# Fitting an antibody Fv to Vibrio vulnificus Crl

This site on the sigma factor-binding protein Crl from Vibrio vulnificus mixes charged side chains, exposed loop backbone and nonpolar patches on β-strands. A binder has to cover the nonpolar surface while giving the polar groups partners to replace the water they lose.

Crl sequence: MSEVTNNPTHNRLLAKLRAMGPYLRDPQSKEGLYYFDCLSVCIDDRKSPELREFWGWWMELEATEGGFTANYHIGKYDVEGNWLDLAIPKNALEEVNKTQNCFHLKLVKTLEENFQLSVAYHEQSVEFV

Starting Fv: VH: QVQLVQSGAEVKKPGASVKVSCKAFGYNFTVKYMHWVRQAPGQGLEWVGWIFPLWGATKYAQKFQGRVTMTRDTSISTAYMELSRLRSDDTAVYYCAREERTFRYALLDVWGQGTMVTVSS VL: DIQMTQSPSSVSASVGDRVTIACRASQDISNFLNWYQQRPGKAPQLLIYAADTLESGVPSRFSGSGSGTDFTLTINSLQPEDFATYYCQQSYGDTWTFGGGTKLEIK

Binder residues are marked HC (heavy chain) or LC (light chain), and unmarked residues belong to Crl. Numbering runs sequentially along each chain and follows no antibody scheme. All structures and outcomes here are computed predictions, untested by experiment.

At the start, HC Y33, HC W50, HC F52 and HC W55 gather around Crl residues K30 to L33. HC E99 forms a salt bridge with K30, and HC R101 forms one with E60. Each step is compared with the parent, the best design so far.

## Step 1

HC V31A/F52L with LC D94Y leaves computed binding about the same. In CDR-H2, HC F52 lies against G32 and A63, whereas leucine only grazes E31 and G32. HC A31 loses a faint contact with A63, and LC Y94 adds only glancing ones. The parent stays.

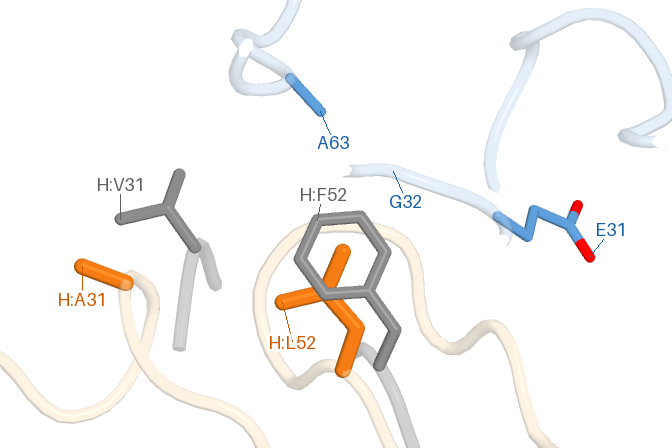
HC F52L/V31A near Crl E31, G32 and A63, with old side chains in gray, new ones in orange and target residues in blue. Throughout, dashed lines are the polar contacts of just the one model drawn; only those that persist from model to model count as bonds in the text.

## Step 2

With HC R104G and LC S30R/D94P, predicted binding is much stronger, and this design becomes the parent. Glycine gives up the arginine's packing against Y35 in CDR-H3. Nearby, HC R101 gains a salt bridge to E62 and no longer sits close to the like charge of K30.

LC R30 hydrogen-bonds to the G81 backbone, LC P94 brushes P27, and LC Y92 gains a backbone hydrogen bond to Q28. Removing a bulky cation may let CDR-H3 settle better, but the three substitutions share the credit.

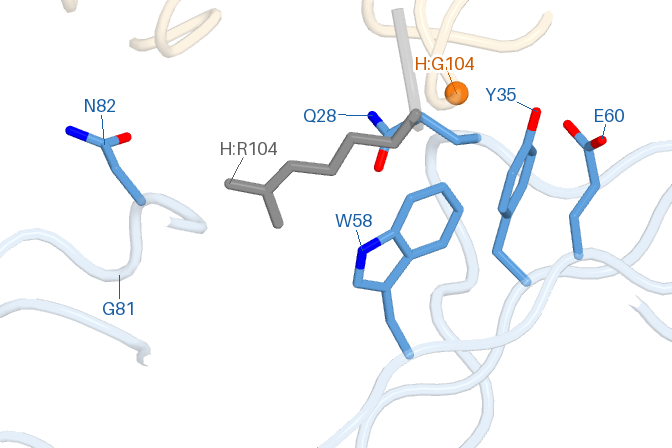
HC R104G with Crl Q28, Y35, W58, E60, G81 and N82.

## Step 3

HC G104R with LC R30S/W96S comes out far behind in the prediction and is dropped. The restored arginine reaches W58, E60 and W83, but HC R101 loses its E60 salt bridge and again lies near K30. HC Y33 also lets go of L33. The new contacts apparently cannot repay this disturbance at the center.

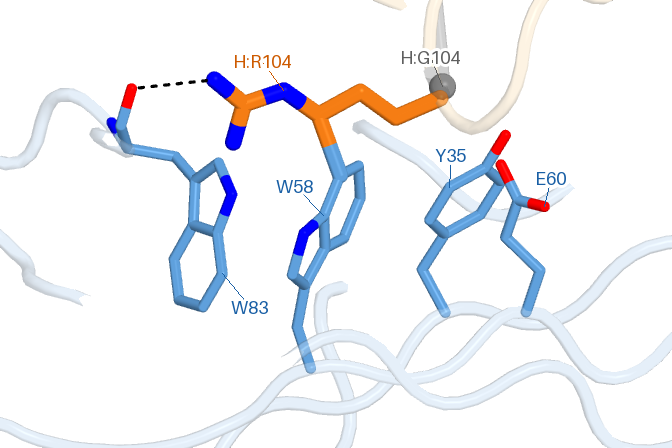
HC G104R with Crl Y35, W58, E60 and W83.

## Step 4

HC Y33W/R101H/F103W makes no clear difference to predicted binding, so the parent stays. HC W33 still covers K30 and L33 and keeps one of two hydrogen bonds to the Crl backbone. HC H101 replaces two salt bridges with a hydrogen bond to E62, while HC W103 adds W83 to its contact with H73. Extra packing may offset the polar losses.

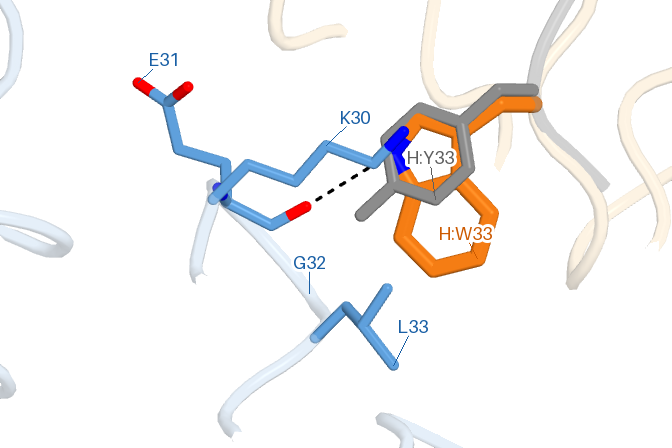
HC Y33W beside Crl K30, E31, G32 and L33.

## Step 5

HC Y33N/W50N with LC F32A is computed to be highly unfavorable and is discarded. In the parent, these three rings cover Q28, K30, E31 and L33. The variant cannot be placed reliably on Crl, so lost aromatic packing is a plausible cause, though there are no dependable new contacts to examine.

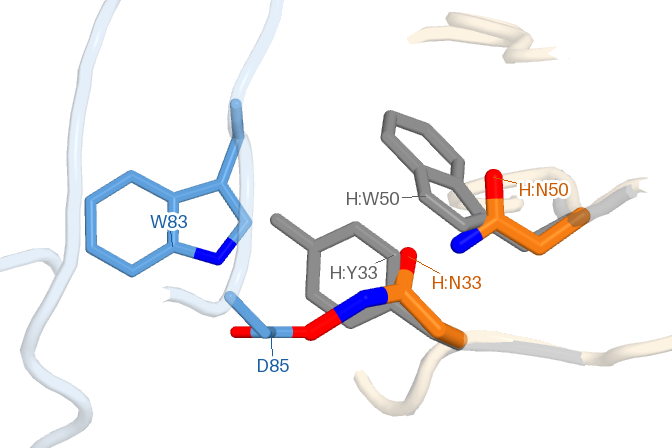
HC Y33N/W50N, with the old binder overlaid on the new pose and Crl W83 and D85 drawn.

## Step 6

With LC G93T alone, computed binding goes up, giving a new parent. Threonine, like glycine, only skims P27. The gains lie elsewhere: LC P94 now rests against K30, and LC R30 hydrogen-bonds to N82. A β-branched residue restricts the backbone more than glycine does, so it may steady CDR-L3 in a useful shape.

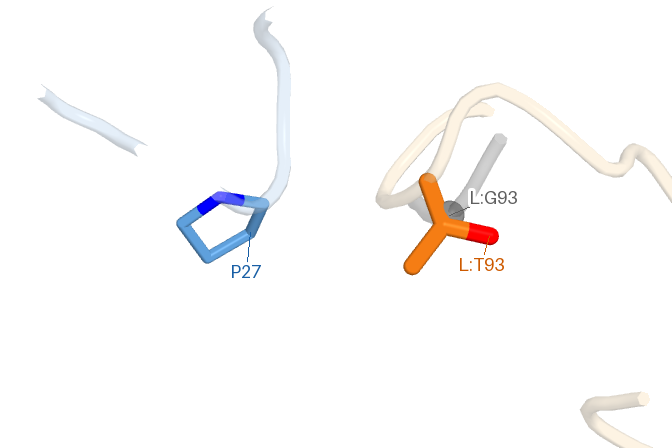
LC G93T beside Crl P27.

## Step 7

HC Y33F/F52L/F103N comes out level in the prediction and is not kept. HC F33 preserves the packing against K30 and L33 but, lacking a hydroxyl, loses both hydrogen bonds to the backbone. HC L52 gives up A63, and HC N103 gives up H73. At HC 33, the ring seems to matter more than the hydroxyl.

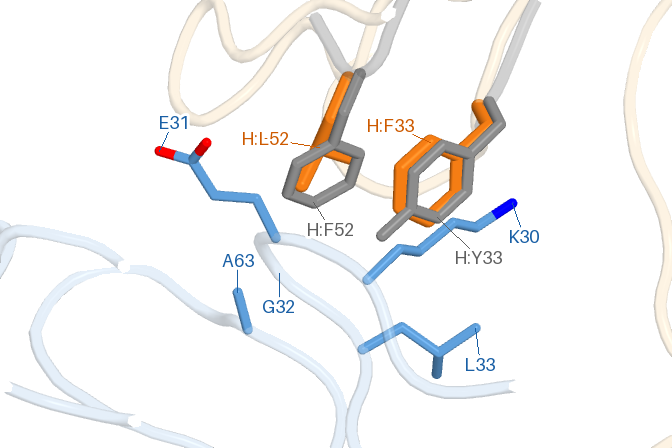
HC Y33F/F52L with Crl K30 to L33 and A63.

## Step 8

After LC W96S, predicted binding is essentially unchanged, and the parent stays. Neither side chain makes lasting contact with Crl, which fits this tolerance. The result also suggests that the other two substitutions drive the loss in step 3.

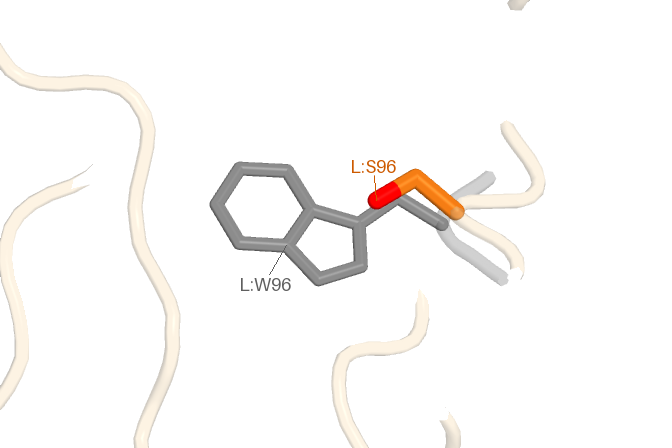
LC W96S, with no Crl residue near enough to be drawn.

## Step 9

HC R101Y sends computed binding sharply down and is rejected. Arginine lies against L33 and pairs with both E60 and E62. Tyrosine touches all three and hydrogen-bonds to E62, but forms no salt bridge. Lost charge pairing probably contributes. Since histidine is tolerated in step 4, alongside other substitutions, the larger ring may also fit poorly.

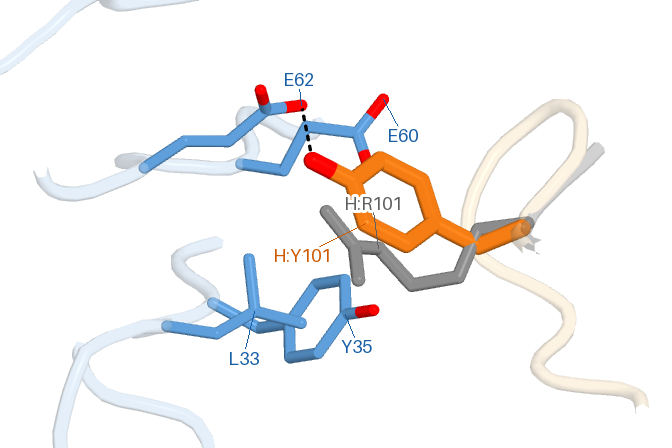
HC R101Y with Crl L33, Y35, E60 and E62.

## Step 10

With HC W50N, predicted binding is much weaker, and the parent stands. The indole normally lies against K30 and E31, whose side chains offer nonpolar stems beneath their charged tips. With the small, polar asparagine, no dependable binding arrangement emerges. This substitution alone could account for the loss in step 5.

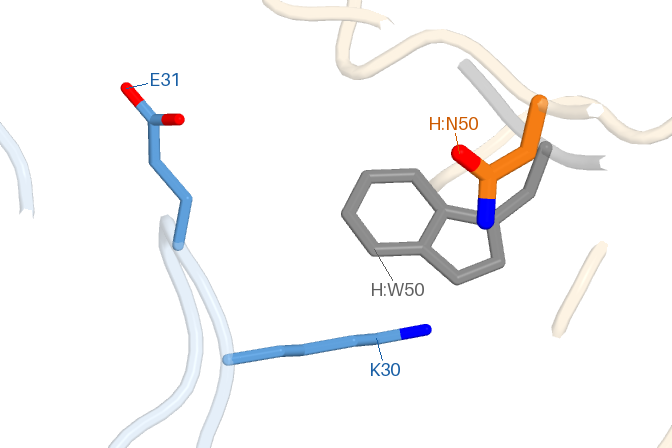
HC W50N beside Crl K30 and E31.

## Step 11

HC W55F with LC R30S/T93D falls far behind in the prediction and is set aside. In the parent, HC W55 spans E31, G32, Y34, A63 and F68, LC R30 bonds to N82, and LC T93 grazes P27. The variant's placement is too uncertain for contacts to show which substitution does the damage.

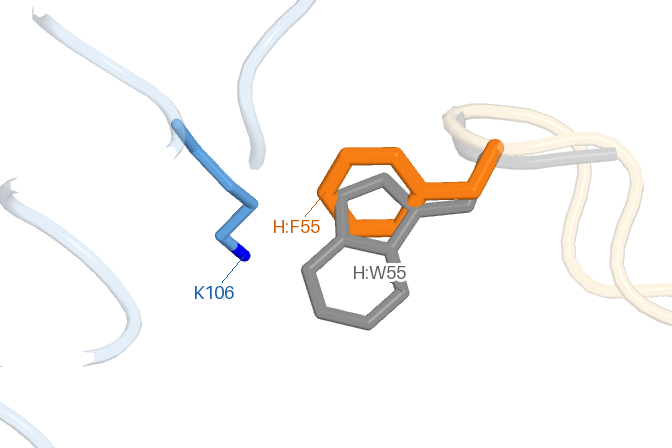
HC W55F, with the old binder overlaid on the new pose and Crl K106 drawn.

## Step 12

HC Y33F/G104R with LC N31K is computed to be unfavorable and is not carried forward. HC R104 meets Y35 and W58, bonds to Q28 and pairs with D37, while LC K31 reaches N82. Against that, HC F33 loses its hydrogen bonds to the backbone, HC W50 leaves E31, and LC R30 loses its bond to N82. As in step 3, a well-connected arginine comes with losses elsewhere.

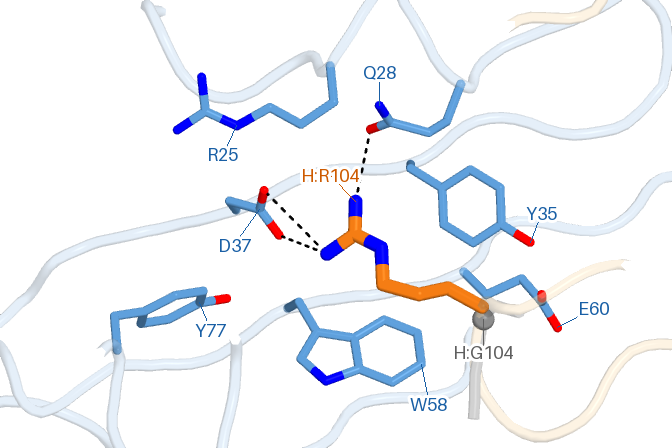
HC G104R with Crl residues including Q28, Y35, D37 and W58.

## Step 13

With LC R30S/P94D/W96S, computed binding goes far down, so the parent remains. Local contacts explain little: LC S30 still bonds to N82, and LC D94 still meets K30. However, HC R101 loses its E62 salt bridge and approaches K30. Because HC G104 is still present, the light-chain substitutions of step 2 appear to matter in their own right.

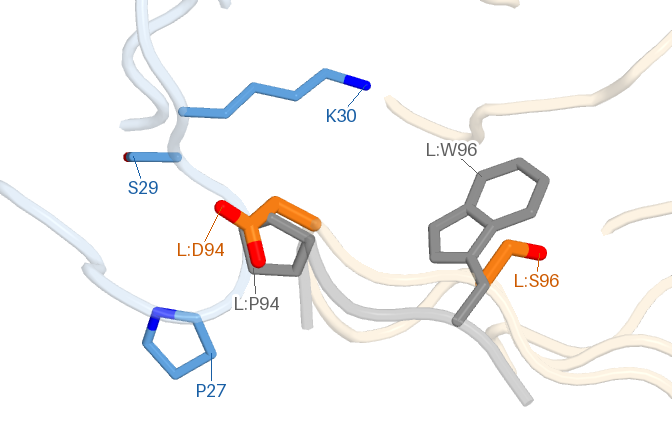
LC P94D/W96S with Crl P27, S29 and K30.

## Step 14

HC V31S/F103N with LC T53S comes out slightly ahead in the prediction and becomes the parent. HC S31 grazes E62 instead of A63, HC N103 trades packing against H73 for a light touch on W58, and LC 53 has no stable contact either way. These contacts do not explain the small gain.

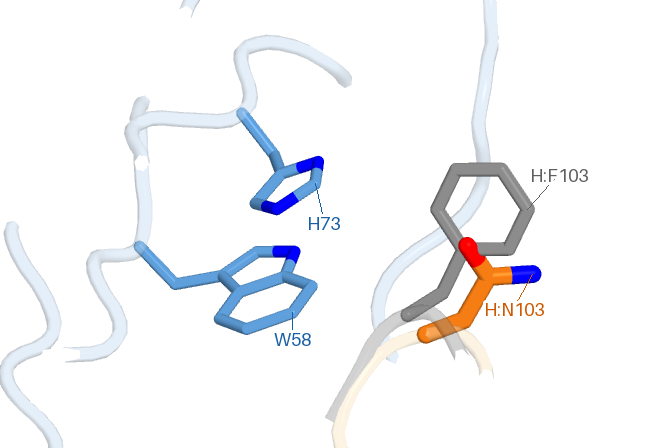
HC F103N with Crl W58 and H73.

## Step 15

For HC W55T, predicted binding is slightly weaker, and the parent is kept. Tryptophan hydrogen-bonds to N7 and covers E31, G32, A63 and F68, while threonine scarcely reaches N7. The salt bridge from HC K59 to E31 also goes. The penalty is small for so much lost contact, a reminder that a broad footprint need not be essential.

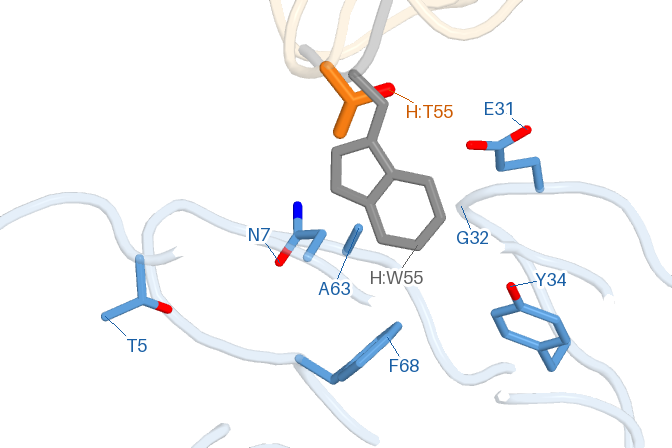
HC W55T with Crl residues including N7, E31, G32, A63 and F68.

## Step 16

Computed binding goes down with HC R101V, so arginine stays. Short, uncharged valine only brushes L33, Y35 and E60, and both salt bridges disappear. The loss is milder than with tyrosine, though from a different parent, which suggests that fit matters here as well as charge.

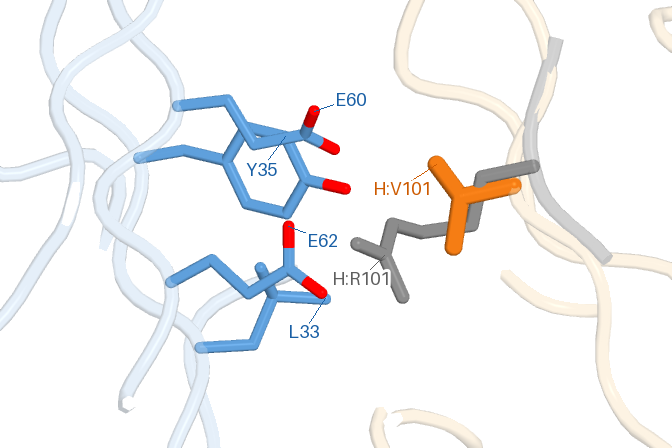
HC R101V with Crl L33, Y35, E60 and E62.

## Step 17

HC F52L alone is computed to be about neutral and is not adopted. Packing against G32 and A63 gives way to faint contact with E31 and G32, and HC W50 and HC K59 lose their hold on E31. In line with steps 1 and 7, this ring appears dispensable.

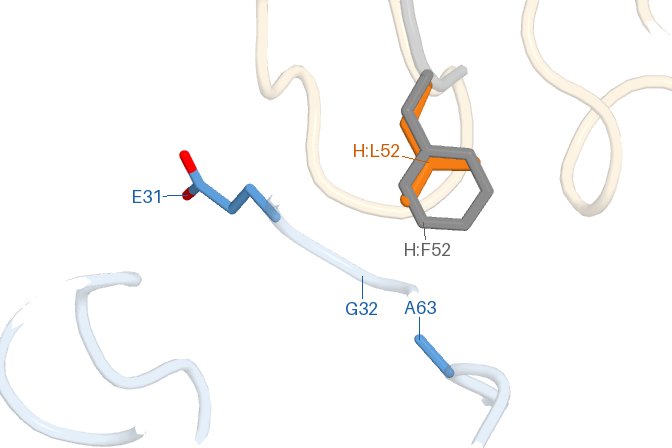
HC F52L with Crl E31, G32 and A63.

## Step 18

With HC W55F/G104R and LC Y92D, predicted binding is far weaker, and the parent stays. HC F55 retains only N7 and A63, and HC R104 presses against Y35 and W58. LC D92 loses the tyrosine's packing against P27 and Q28, along with the backbone hydrogen bond to Q28. The mild cost in step 15 hints that HC 55 is not the whole cause, but the effects are not separated.

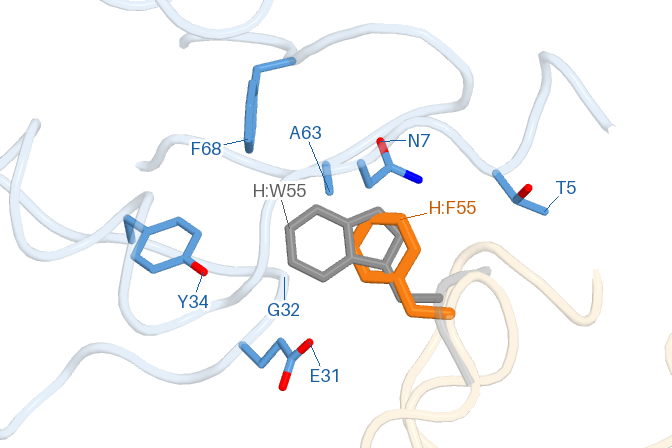
HC W55F with Crl residues including N7, E31, G32, A63 and F68.

## The resulting design

The best design is the parent from step 14, carrying HC V31S/F103N/R104G and LC S30R/T53S/G93T/D94P. Its predicted binding is much stronger than that of the starting Fv, and its interface is modelled with confidence.

Final Fv: VH: QVQLVQSGAEVKKPGASVKVSCKAFGYNFTSKYMHWVRQAPGQGLEWVGWIFPLWGATKYAQKFQGRVTMTRDTSISTAYMELSRLRSDDTAVYYCAREERTNGYALLDVWGQGTMVTVSS VL: DIQMTQSPSSVSASVGDRVTIACRASQDIRNFLNWYQQRPGKAPQLLIYAADSLESGVPSRFSGSGSGTDFTLTINSLQPEDFATYYCQQSYTPTWTFGGGTKLEIK

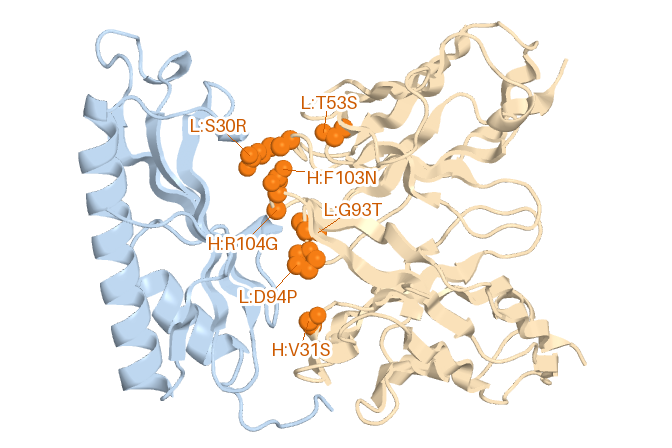
The whole final complex, with Crl in pale blue, the binder in pale orange and side chains that differ from the start as orange spheres.

## What Crl wants from a binder

The predictions favor aromatic cover over Crl K30 to L33. HC W50 has the clearest support, while HC 33 accepts tyrosine, phenylalanine or tryptophan in combination with other substitutions. They also favor complementary charge: HC R101 reaches E60 and E62 while staying clear of K30, which pairs with HC E99, a residue never varied here.

On the light chain, the favored set is LC R30 near G81 and N82, with LC Y92, LC T93 and LC P94 along P27 to K30. It is accompanied by glycine at HC 104. Of these, only the threonine is tested alone. HC 31, HC 52, HC 103 and LC 96 are more permissive, and HC 55 prefers tryptophan to threonine only slightly.

The predictions argue against asparagine at HC 50 and against tyrosine or valine at HC 101. Every combination that restores HC R104 or LC S30, or introduces HC F55, also falls behind, even when it adds new contacts.